# Side-chain edits in a nanobody designed against a DUF1203 protein

Target, a DUF1203 domain-containing protein from *Lentzea guizhouensis* (possibly a single domain): MRIHTVPTSAALSDPGREYRASEPGVPLRCCLRKSSPDEPVWLFRYSPAAGKGPYEEVGPVFTHVDCPGGAAPDRLPVELLNNSRVLRSFNAAGQIEDGVLVEPGGFDSAVEGLLNDPVVEAVQVRSLSHGCFLFAITRS

Starting binder, a 116-residue nanobody (VHH): QVQLVESGGGLVQPGGRLRLSCAASGFTSRIILRQWYRQSPGTERELVAAILSFEGFIDYGDSVKGRFTISRDNAKTTVYLEMNSLKPEDTATYYCSAWGLTADYWGRGTQVTVSS

In silico complex, binder last:
Amino acid sequence: MRIHTVPTSAALSDPGREYRASEPGVPLRCCLRKSSPDEPVWLFRYSPAAGKGPYEEVGPVFTHVDCPGGAAPDRLPVELLNNSRVLRSFNAAGQIEDGVLVEPGGFDSAVEGLLNDPVVEAVQVRSLSHGCFLFAITRS
Amino acid sequence: QVQLVESGGGLVQPGGRLRLSCAASGFTSRIILRQWYRQSPGTERELVAAILSFEGFIDYGDSVKGRFTISRDNAKTTVYLEMNSLKPEDTATYYCSAWGLTADYWGRGTQVTVSS
Repeated sequence: MRIHTVPTSAALSDPGREYRASEPGVPLRCCLRKSSPDEPVWLFRYSPAAGKGPYEEVGPVFTHVDCPGGAAPDRLPVELLNNSRVLRSFNAAGQIEDGVLVEPGGFDSAVEGLLNDPVVEAVQVRSLSHGCFLFAITRS
Repeated sequence: QVQLVESGGGLVQPGGRLRLSCAASGFTSRIILRQWYRQSPGTERELVAAILSFEGFIDYGDSVKGRFTISRDNAKTTVYLEMNSLKPEDTATYYCSAWGLTADYWGRGTQVTVSS
């Protein structure tokens, strides 16, 4: 699998607003860890499937202002997966193929199952309550 | 289209309390972030508080931390700013703001004056 993060440079296309995250920390999409208290972060509108079709979603994402990196490109980020998440699979036309609720411990199996369908281009990991984008997964 | 209407401003003595409300109407299901800003004469508009409805994120401007609280109702159409321990420096026009998908929305503002 390949993990796709949100680059901090994406804030430049929707003029980002700098905030200081308080407790609890927020999921950072640049490095896939949670922010530390009072750490400067960007909050901006982002579309992980910009221009890909009628199911394009724009929503809020947090990144570092200056990201030190460290996201593993080839394995699931466990810090963001200790909660239940929604997985949405998308085809090459940007249409949703499936959506599943996954509990902690089930993510490797669920991702494998979704990516085994050859029409699936990407799997998006999203928050449970409002579906905020966290990261995307493709086949390696 | 989203419309924002502030209410609850007024004249209050130092040390007093006020509660501002911002009612949202229109296609509110697409609202992402709700904010309060304020502006005093001769100054730039400054962030007072922000709330991200669906991730539990709240932030405050440094000058109001511990005195002001942002919240929202159960229907998530109205956000509130509870202002405690008010100071003359809090005198300003307070504006409600919201992010939509492609546009930002602003209310007309409500005046808060802290004076003896």

The site comprised strand residues of the target, including Tyr19, Leu43, Arg45, Pro60 and Phe62, and loop residues such as Arg17, Ser22 and His130. It offered aromatic and aliphatic surface alongside positive charge. All three binding loops of the nanobody (CDR1, CDR2 and CDR3) met it, together with framework residues.

All structures and binding outcomes described here were computed, not measured. Residues are numbered sequentially along each chain, without an antibody numbering scheme. Every edit was made in the binder, and each variant was compared with the reference, the best design up to that point.

## 1. Position 104

Changing Asp104 to Tyr in CDR3 was a large predicted loss. Asp104 had formed salt bridges with target Arg17 and Arg45, whereas the variant could not be placed reliably on the target. A neutral ring cannot balance two arginines as a carboxylate can, which probably explained the result. The starting design remained the reference.

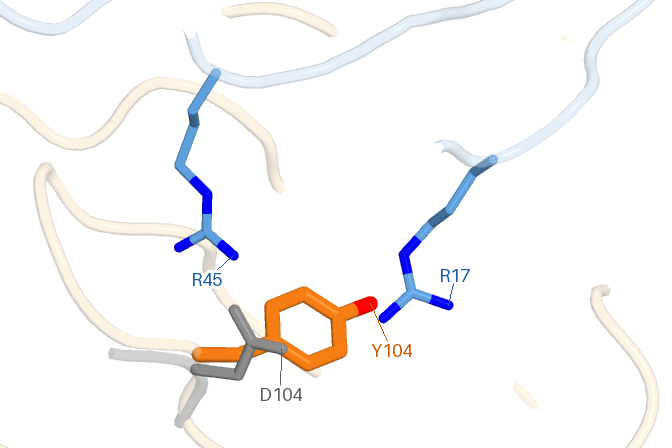
Asp104 to Tyr overlaid on the reference pose, with the old side chain gray, the new one orange and target Arg17 and Arg45 blue. Dashes in these pictures mark polar contacts in a single prediction; some don't hold up in repeat predictions, and the text doesn't count them.

## 2. Position 99

With Trp99 changed to Phe in CDR3, the variant ranked higher and became the reference. Phe kept the packing that Trp had made against target Arg17, Leu43, Phe44 and Arg45. Nearby, binder Leu101 gained contact with target Pro60 and the binder's Ala103 backbone hydrogen-bonded to target Arg45, although binder Phe57 lost contact with target Phe62. The smaller ring may have let CDR3 settle closer while still covering the same surface.

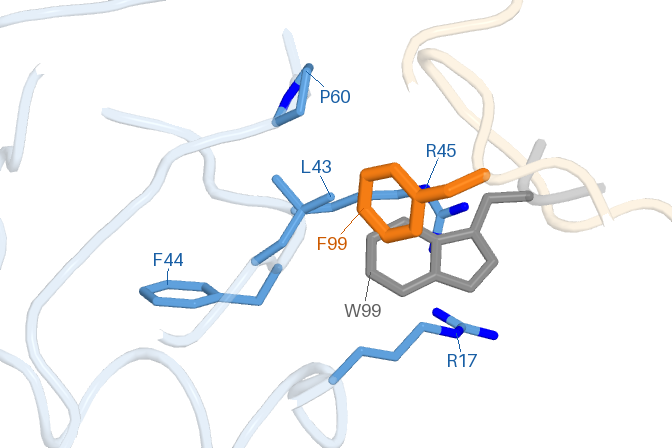
Trp99 to Phe, with target Arg17, Leu43, Phe44, Arg45 and Pro60.

## 3. Positions 35, 50, 57 and 99

Gln35 to Asp, Ala50 to Val, Phe57 to Tyr and Phe99 to Ile were together computed to be strongly unfavorable and were dropped. Three of these positions had converged on target Tyr19: Gln35 in CDR1 through a hydrogen bond, and Ala50 and Phe57 in CDR2 through packing. Asp shortened the polar side chain, Val and Tyr added bulk, and Ile removed the CDR3 ring. No dependable complex emerged, and the contributions could not be separated.

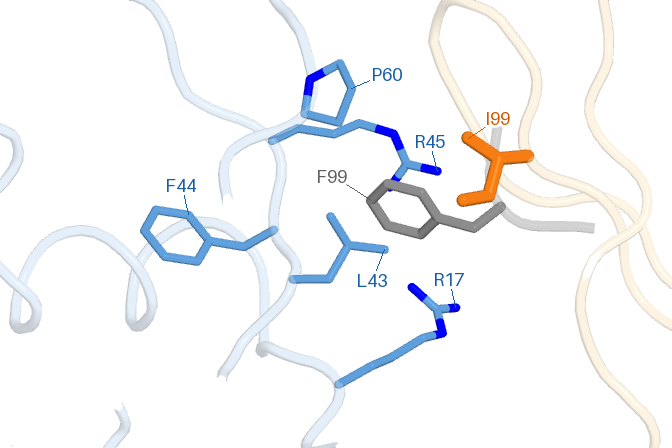
Phe99 to Ile overlaid on the reference pose, with target Arg17, Leu43, Phe44, Arg45 and Pro60.

## 4. Positions 52, 99, 100 and 101

The variant carrying Leu52 to Gly, Phe99 to Val, Gly100 to Ser and Leu101 to Tyr was far inferior by the score and was not kept. In the reference, Leu52 in CDR2 lay against target Phe62, the Gly100 backbone bonded to target Arg45, and Leu101 covered target Pro60. The variant's binding mode was uncertain. Changing three consecutive CDR3 residues, including the aromatic one, may have distorted the loop.

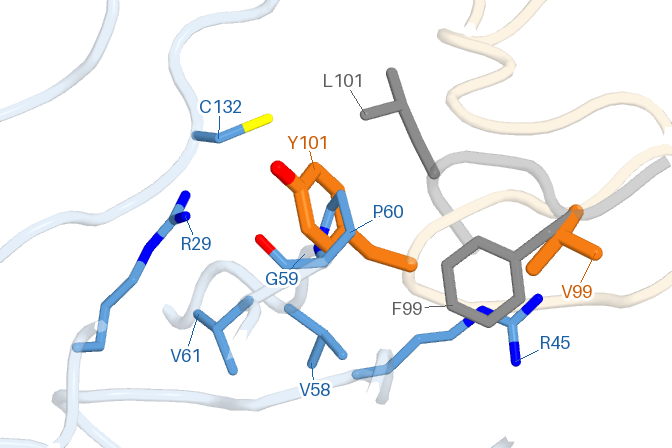
Leu101 to Tyr and Phe99 to Val overlaid on the reference pose, with target Arg45, Val58, Gly59 and Pro60.

## 5. Position 57

Phe57 to Tyr alone made the binder much less likely to bind, by the model, so Phe stayed. This CDR2 ring had rested on target Tyr19 and Ala21, and adding a single hydroxyl left no well-defined complex. The ring tip probably occupied a tight, nonpolar space where a hydroxyl would clash or lack a partner. This edit could by itself have accounted for the loss in variant 3.

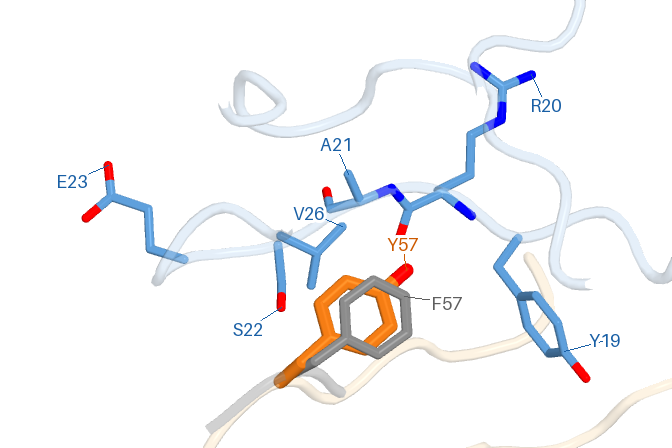
Phe57 to Tyr overlaid on the reference pose, with target Tyr19, Arg20, Ala21 and Val26.

## 6. Positions 33, 99 and 102

A large predicted loss followed Leu33 to Met, Phe99 to Asp and Thr102 to Ile, and none was retained. Leu33 in CDR1 had packed against target Tyr19 and Leu43, while Thr102 only grazed target Arg45. The model found no convincing placement for the variant. Asp99 offered a charge complementary to the target's arginines but gave up nonpolar packing on Leu43 and Phe44, a plausible though untested cause.

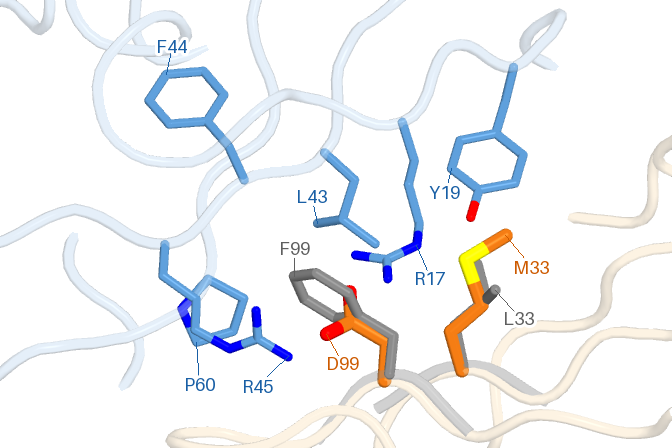
Phe99 to Asp and Leu33 to Met overlaid on the reference pose, with target Arg17, Tyr19, Leu43 and Arg45.

## 7. Positions 35, 52, 100 and 101

Combining Gln35 to Asn, Leu52 to Ile, Gly100 to Leu and Leu101 to Thr gave a variant that ranked far lower and was discarded. Its position on the target was unresolved. The shorter Asn might not have reached target Tyr19, and Leu100 might have hindered the backbone bond to target Arg45, since glycine permits conformations that other residues resist. Packing on target Phe62 and Pro60 was also at stake, so no single edit could be blamed.

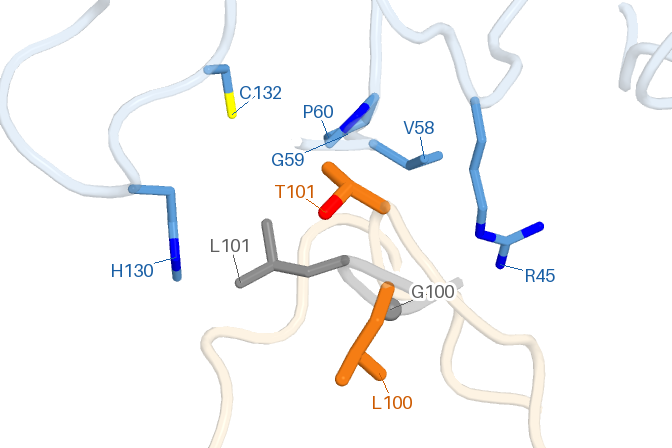
Leu101 to Thr and Gly100 to Leu overlaid on the reference pose, with target Arg45, Val58, Gly59 and Pro60.

## 8. Positions 33, 57, 58 and 104

Leu33 to Ile, Phe57 to Tyr, Ile58 to Val and Asp104 to Leu proved highly unfavorable in the computation, leaving the reference unchanged. No reliable complex was obtained. Tyr57 had already caused such a loss alone, and Leu104 removed the charge that paired with target Arg17 and Arg45. Little could therefore be learned about Ile33 or about position 58, whose hydrogen bond to target Ser22 came from the backbone.

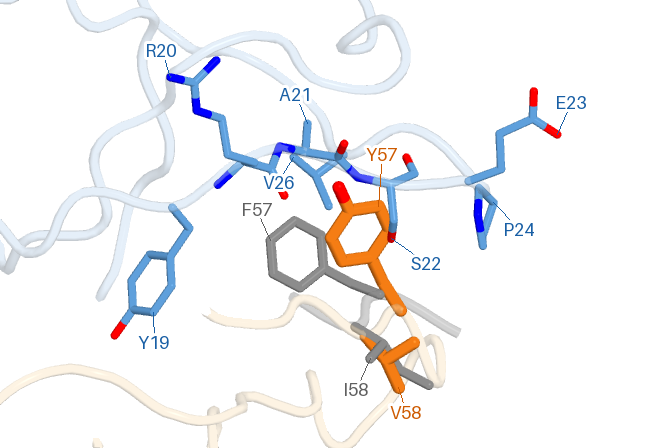
Phe57 to Tyr and Ile58 to Val overlaid on the reference pose, with target Tyr19, Ala21, Ser22 and Val26.

## 9. Position 32

Ile32 to Phe in CDR1 left the ranking essentially unchanged, and the reference was kept. Ile had packed only on target Pro60, whereas the larger ring also reached target Leu43 and Phe62. This nonpolar patch apparently had room for an aromatic residue, but the broader contact brought no clear predicted benefit.

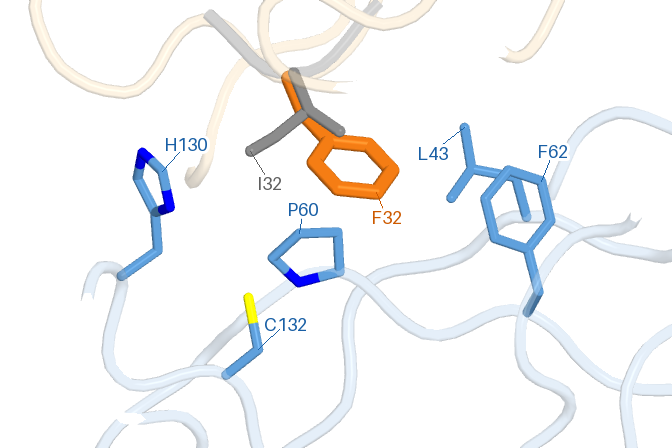
Ile32 to Phe, with target Leu43, Pro60 and Phe62.

## 10. Positions 30, 32, 53 and 58

The set of Arg30 to Ser, Ile32 to Phe, Ser53 to Leu and Ile58 to Thr was superior by the score, and all four were carried forward. Phe32 again spread across target Leu43, Pro60 and Phe62, and Thr58 preserved the backbone bond to target Ser22. Positions 30 and 53 made no persistent target contact before or after. Because Phe32 alone had been neutral, the gain presumably required at least one other edit, but the contacts did not reveal which.

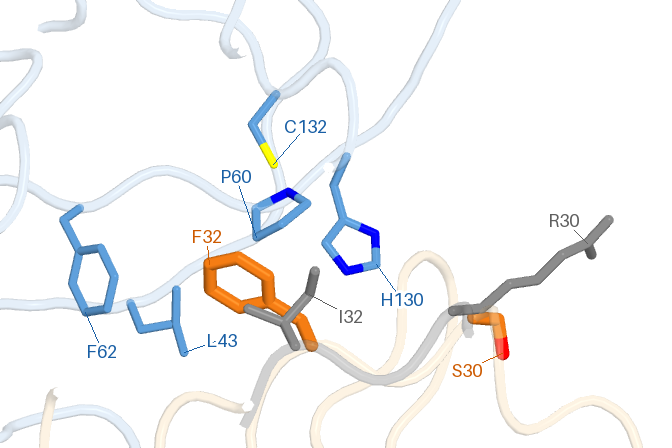
Ile32 to Phe and Arg30 to Ser, with target Leu43, Pro60, Phe62 and His130.

## 11. Position 29

Ser29 to Ala in CDR1 ranked lower and was not adopted. Ser had only brushed target His130, and Ala made no consistent contact; binder Phe99 also lost its packing on target Arg17. The hydroxyl may have helped to shape CDR1, although the contacts gave no direct explanation for the effect on CDR3.

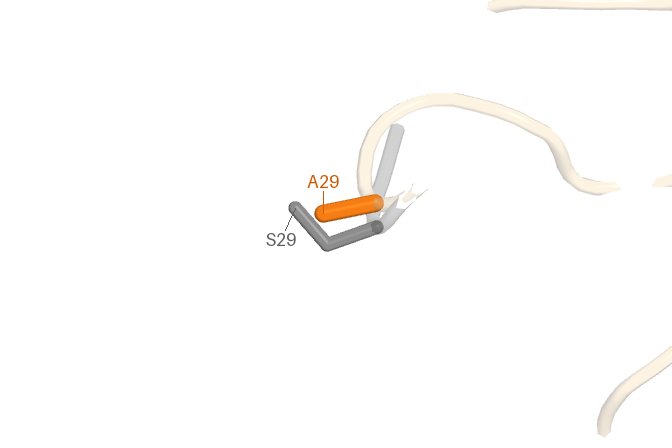
Ser29 to Ala, with no target residue close enough to be drawn.

## 12. Positions 57, 59, 99 and 101

With Phe57 to Tyr, Asp59 to Asn, Phe99 to Arg and Leu101 to Thr, binding became far less likely by the model, and the variant was set aside. Asp59 in CDR2 had packed on target Tyr19 and Arg20 and hydrogen-bonded to the Arg20 backbone. Asn removed its charge, while Arg99 introduced a positive one where Phe had met target Arg17 and Arg45. Repulsion was conceivable, but Tyr57 alone could have explained the lack of a credible complex.

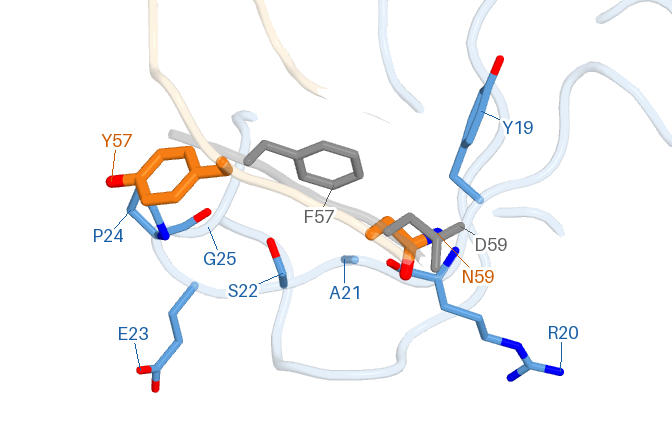
Phe57 to Tyr and Asp59 to Asn overlaid on the reference pose, with target Tyr19, Arg20, Ala21 and Ser22.

## 13. Positions 57, 59, 101 and 102

Phe57 to Leu, Asp59 to Met, Leu101 to Pro and Thr102 to Ile produced a large predicted loss and were rejected. The variant had no trustworthy pose. Leu57 removed the ring that covered target Tyr19, Ala21 and Val26, and Met59 lacked the carboxylate suited to the target's Arg20 backbone. Proline, which has no amide hydrogen, might also have upset the backbone bond from position 101 to target Arg45. Any of these could have contributed.

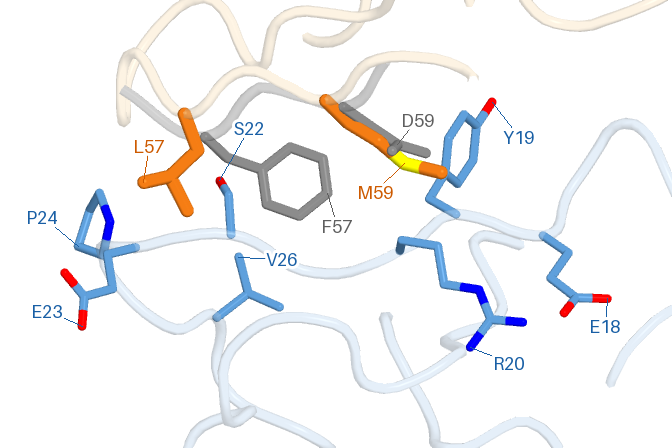
Phe57 to Leu and Asp59 to Met overlaid on the reference pose, with target Tyr19, Arg20, Ser22 and Val26.

## 14. Position 29

Ser29 to Asp was computed to be very unfavorable, and Ser was retained. The model could no longer position the binder with confidence, an effect that the marginal contact with target His130 did not explain. Together with the Ala result, this suggested that CDR1 needed a small, neutral, polar residue here, perhaps for its own conformation.

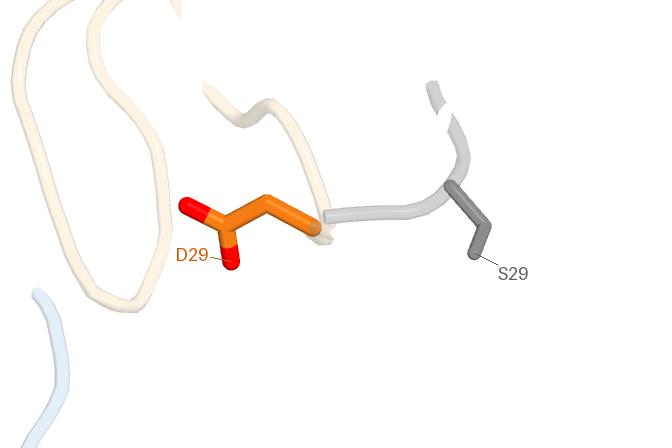
Ser29 to Asp overlaid on the reference pose, with no target residue close enough to be drawn.

## 15. Positions 52, 56 and 101

Leu52 to Ala, Gly56 to Asp and Leu101 to Ser yielded a predicted gain, and this variant became the reference. Ala52 gave up packing on target Phe62. Ser101 lost target Pro60 but kept the backbone bond to target Arg45, and position 56 remained peripheral, skimming target Glu23 and Val26 instead of Glu23 and Pro24.

The binder's aromatic contacts also shifted. Phe54 gained target Leu43 and Pro60, while Phe32 exchanged target Leu43 and Phe62 for Gly59. Trimming two leucines may have made room for this repacking, although no edit was tested separately.

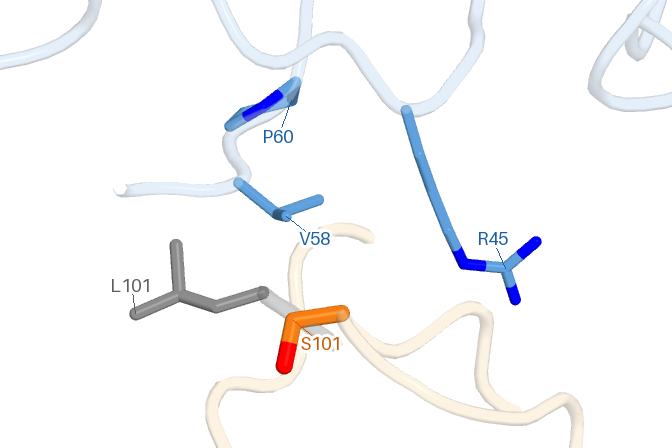
Leu101 to Ser, with target Arg45, Val58 and Pro60.

## 16. Position 103

After Ala103 was changed to Glu in CDR3, the variant ranked much lower and was abandoned. Ala103 had bonded to target Arg45 through its backbone, and the Glu variant gave no reliable complex. Despite its complementary charge, the longer side chain may have crowded the loop or been repelled by the binder's adjacent Asp104.

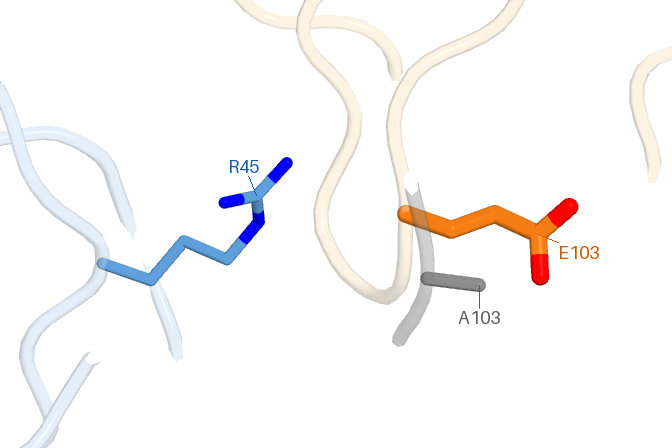
Ala103 to Glu overlaid on the reference pose, with target Arg45.

## 17. Position 103

Ala103 to Gly was more likely to bind, by the model, and became the reference. Gly103 made only slight contact with target Arg45, and the backbone bonds from binder positions 101 and 103 to that residue were lost. So was a backbone-to-backbone bond between binder Thr58 and target Ser22, while binder Glu55 gained packing on target Val26. These contacts did not readily explain the gain. A preference for minimal bulk at position 103 would fit both the Gly and Glu results.

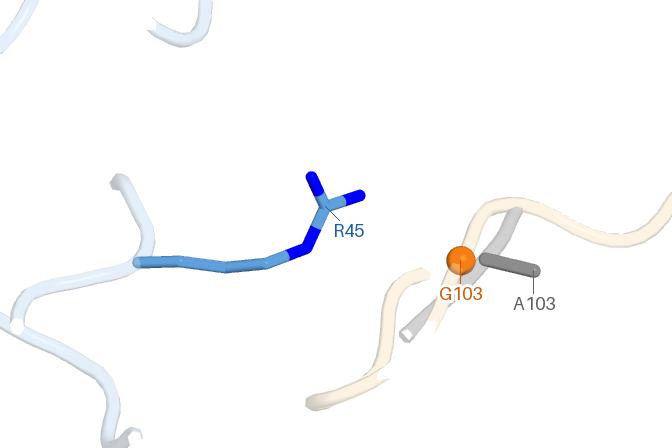
Ala103 to Gly, with target Arg45.

## Final design

Variant 17 was the best overall, ranking far higher than the start, with a confidently predicted interface. It carried Arg30 to Ser, Ile32 to Phe, Leu52 to Ala, Ser53 to Leu, Gly56 to Asp, Ile58 to Thr, Trp99 to Phe, Leu101 to Ser and Ala103 to Gly.

Final sequence: QVQLVESGGGLVQPGGRLRLSCAASGFTSSIFLRQWYRQSPGTERELVAAIALFEDFTDYGDSVKGRFTISRDNAKTTVYLEMNSLKPEDTATYYCSAFGSTGDYWGRGTQVTVSS

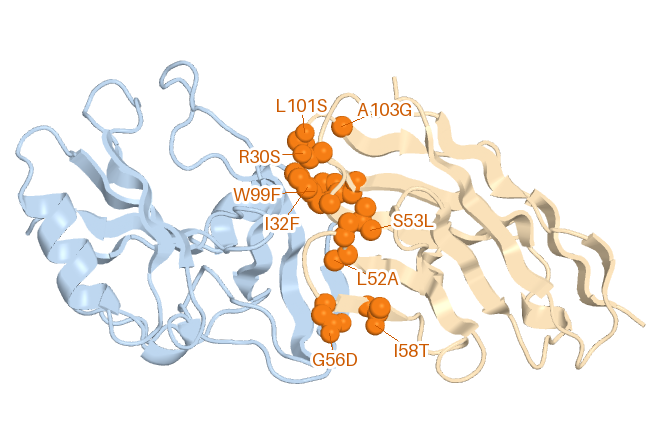
The final complex, with the target pale blue, the binder pale orange and side chains differing from the start shown as orange spheres.

## What the predictions favored for this target

The predictions favored nonpolar rings at the center of the interface. Binder Phe57 covered target Tyr19, Ala21, Val26, Val41 and Phe62, and Phe99, preferred over Trp, lay against target Arg17, Leu43, Phe44 and Arg45. Binder Phe54 and Phe32 shared the patch around target Pro60. Target Tyr19 was further enclosed by binder Leu33, Leu47, Ala50 and Asp59, with a hydrogen bond from Gln35, although none of these was tested alone.

Polar anchors surrounded this core. Binder Asp104 paired with target Arg17 and Arg45, Asp59 bonded to the target's Arg20 backbone, and the backbones of binder Leu53, Thr58 and Gly100 engaged target His130, Ser22 and Arg45, respectively. Framework Lys65 and Lys76 reached target Asp38 and His130. Small residues were favored at binder positions 29 (Ser) and 103 (Gly), and were accommodated at 52 and 101 as part of a group of edits.

The changes most clearly disfavored were a hydroxyl on the ring at position 57, Tyr in place of the acid at 104, Ala or Asp at 29, and Glu at 103. Every variant with a non-aromatic residue at 99 also ranked far lower, though always alongside other edits. Neither added contacts nor complementary charge guaranteed a predicted gain.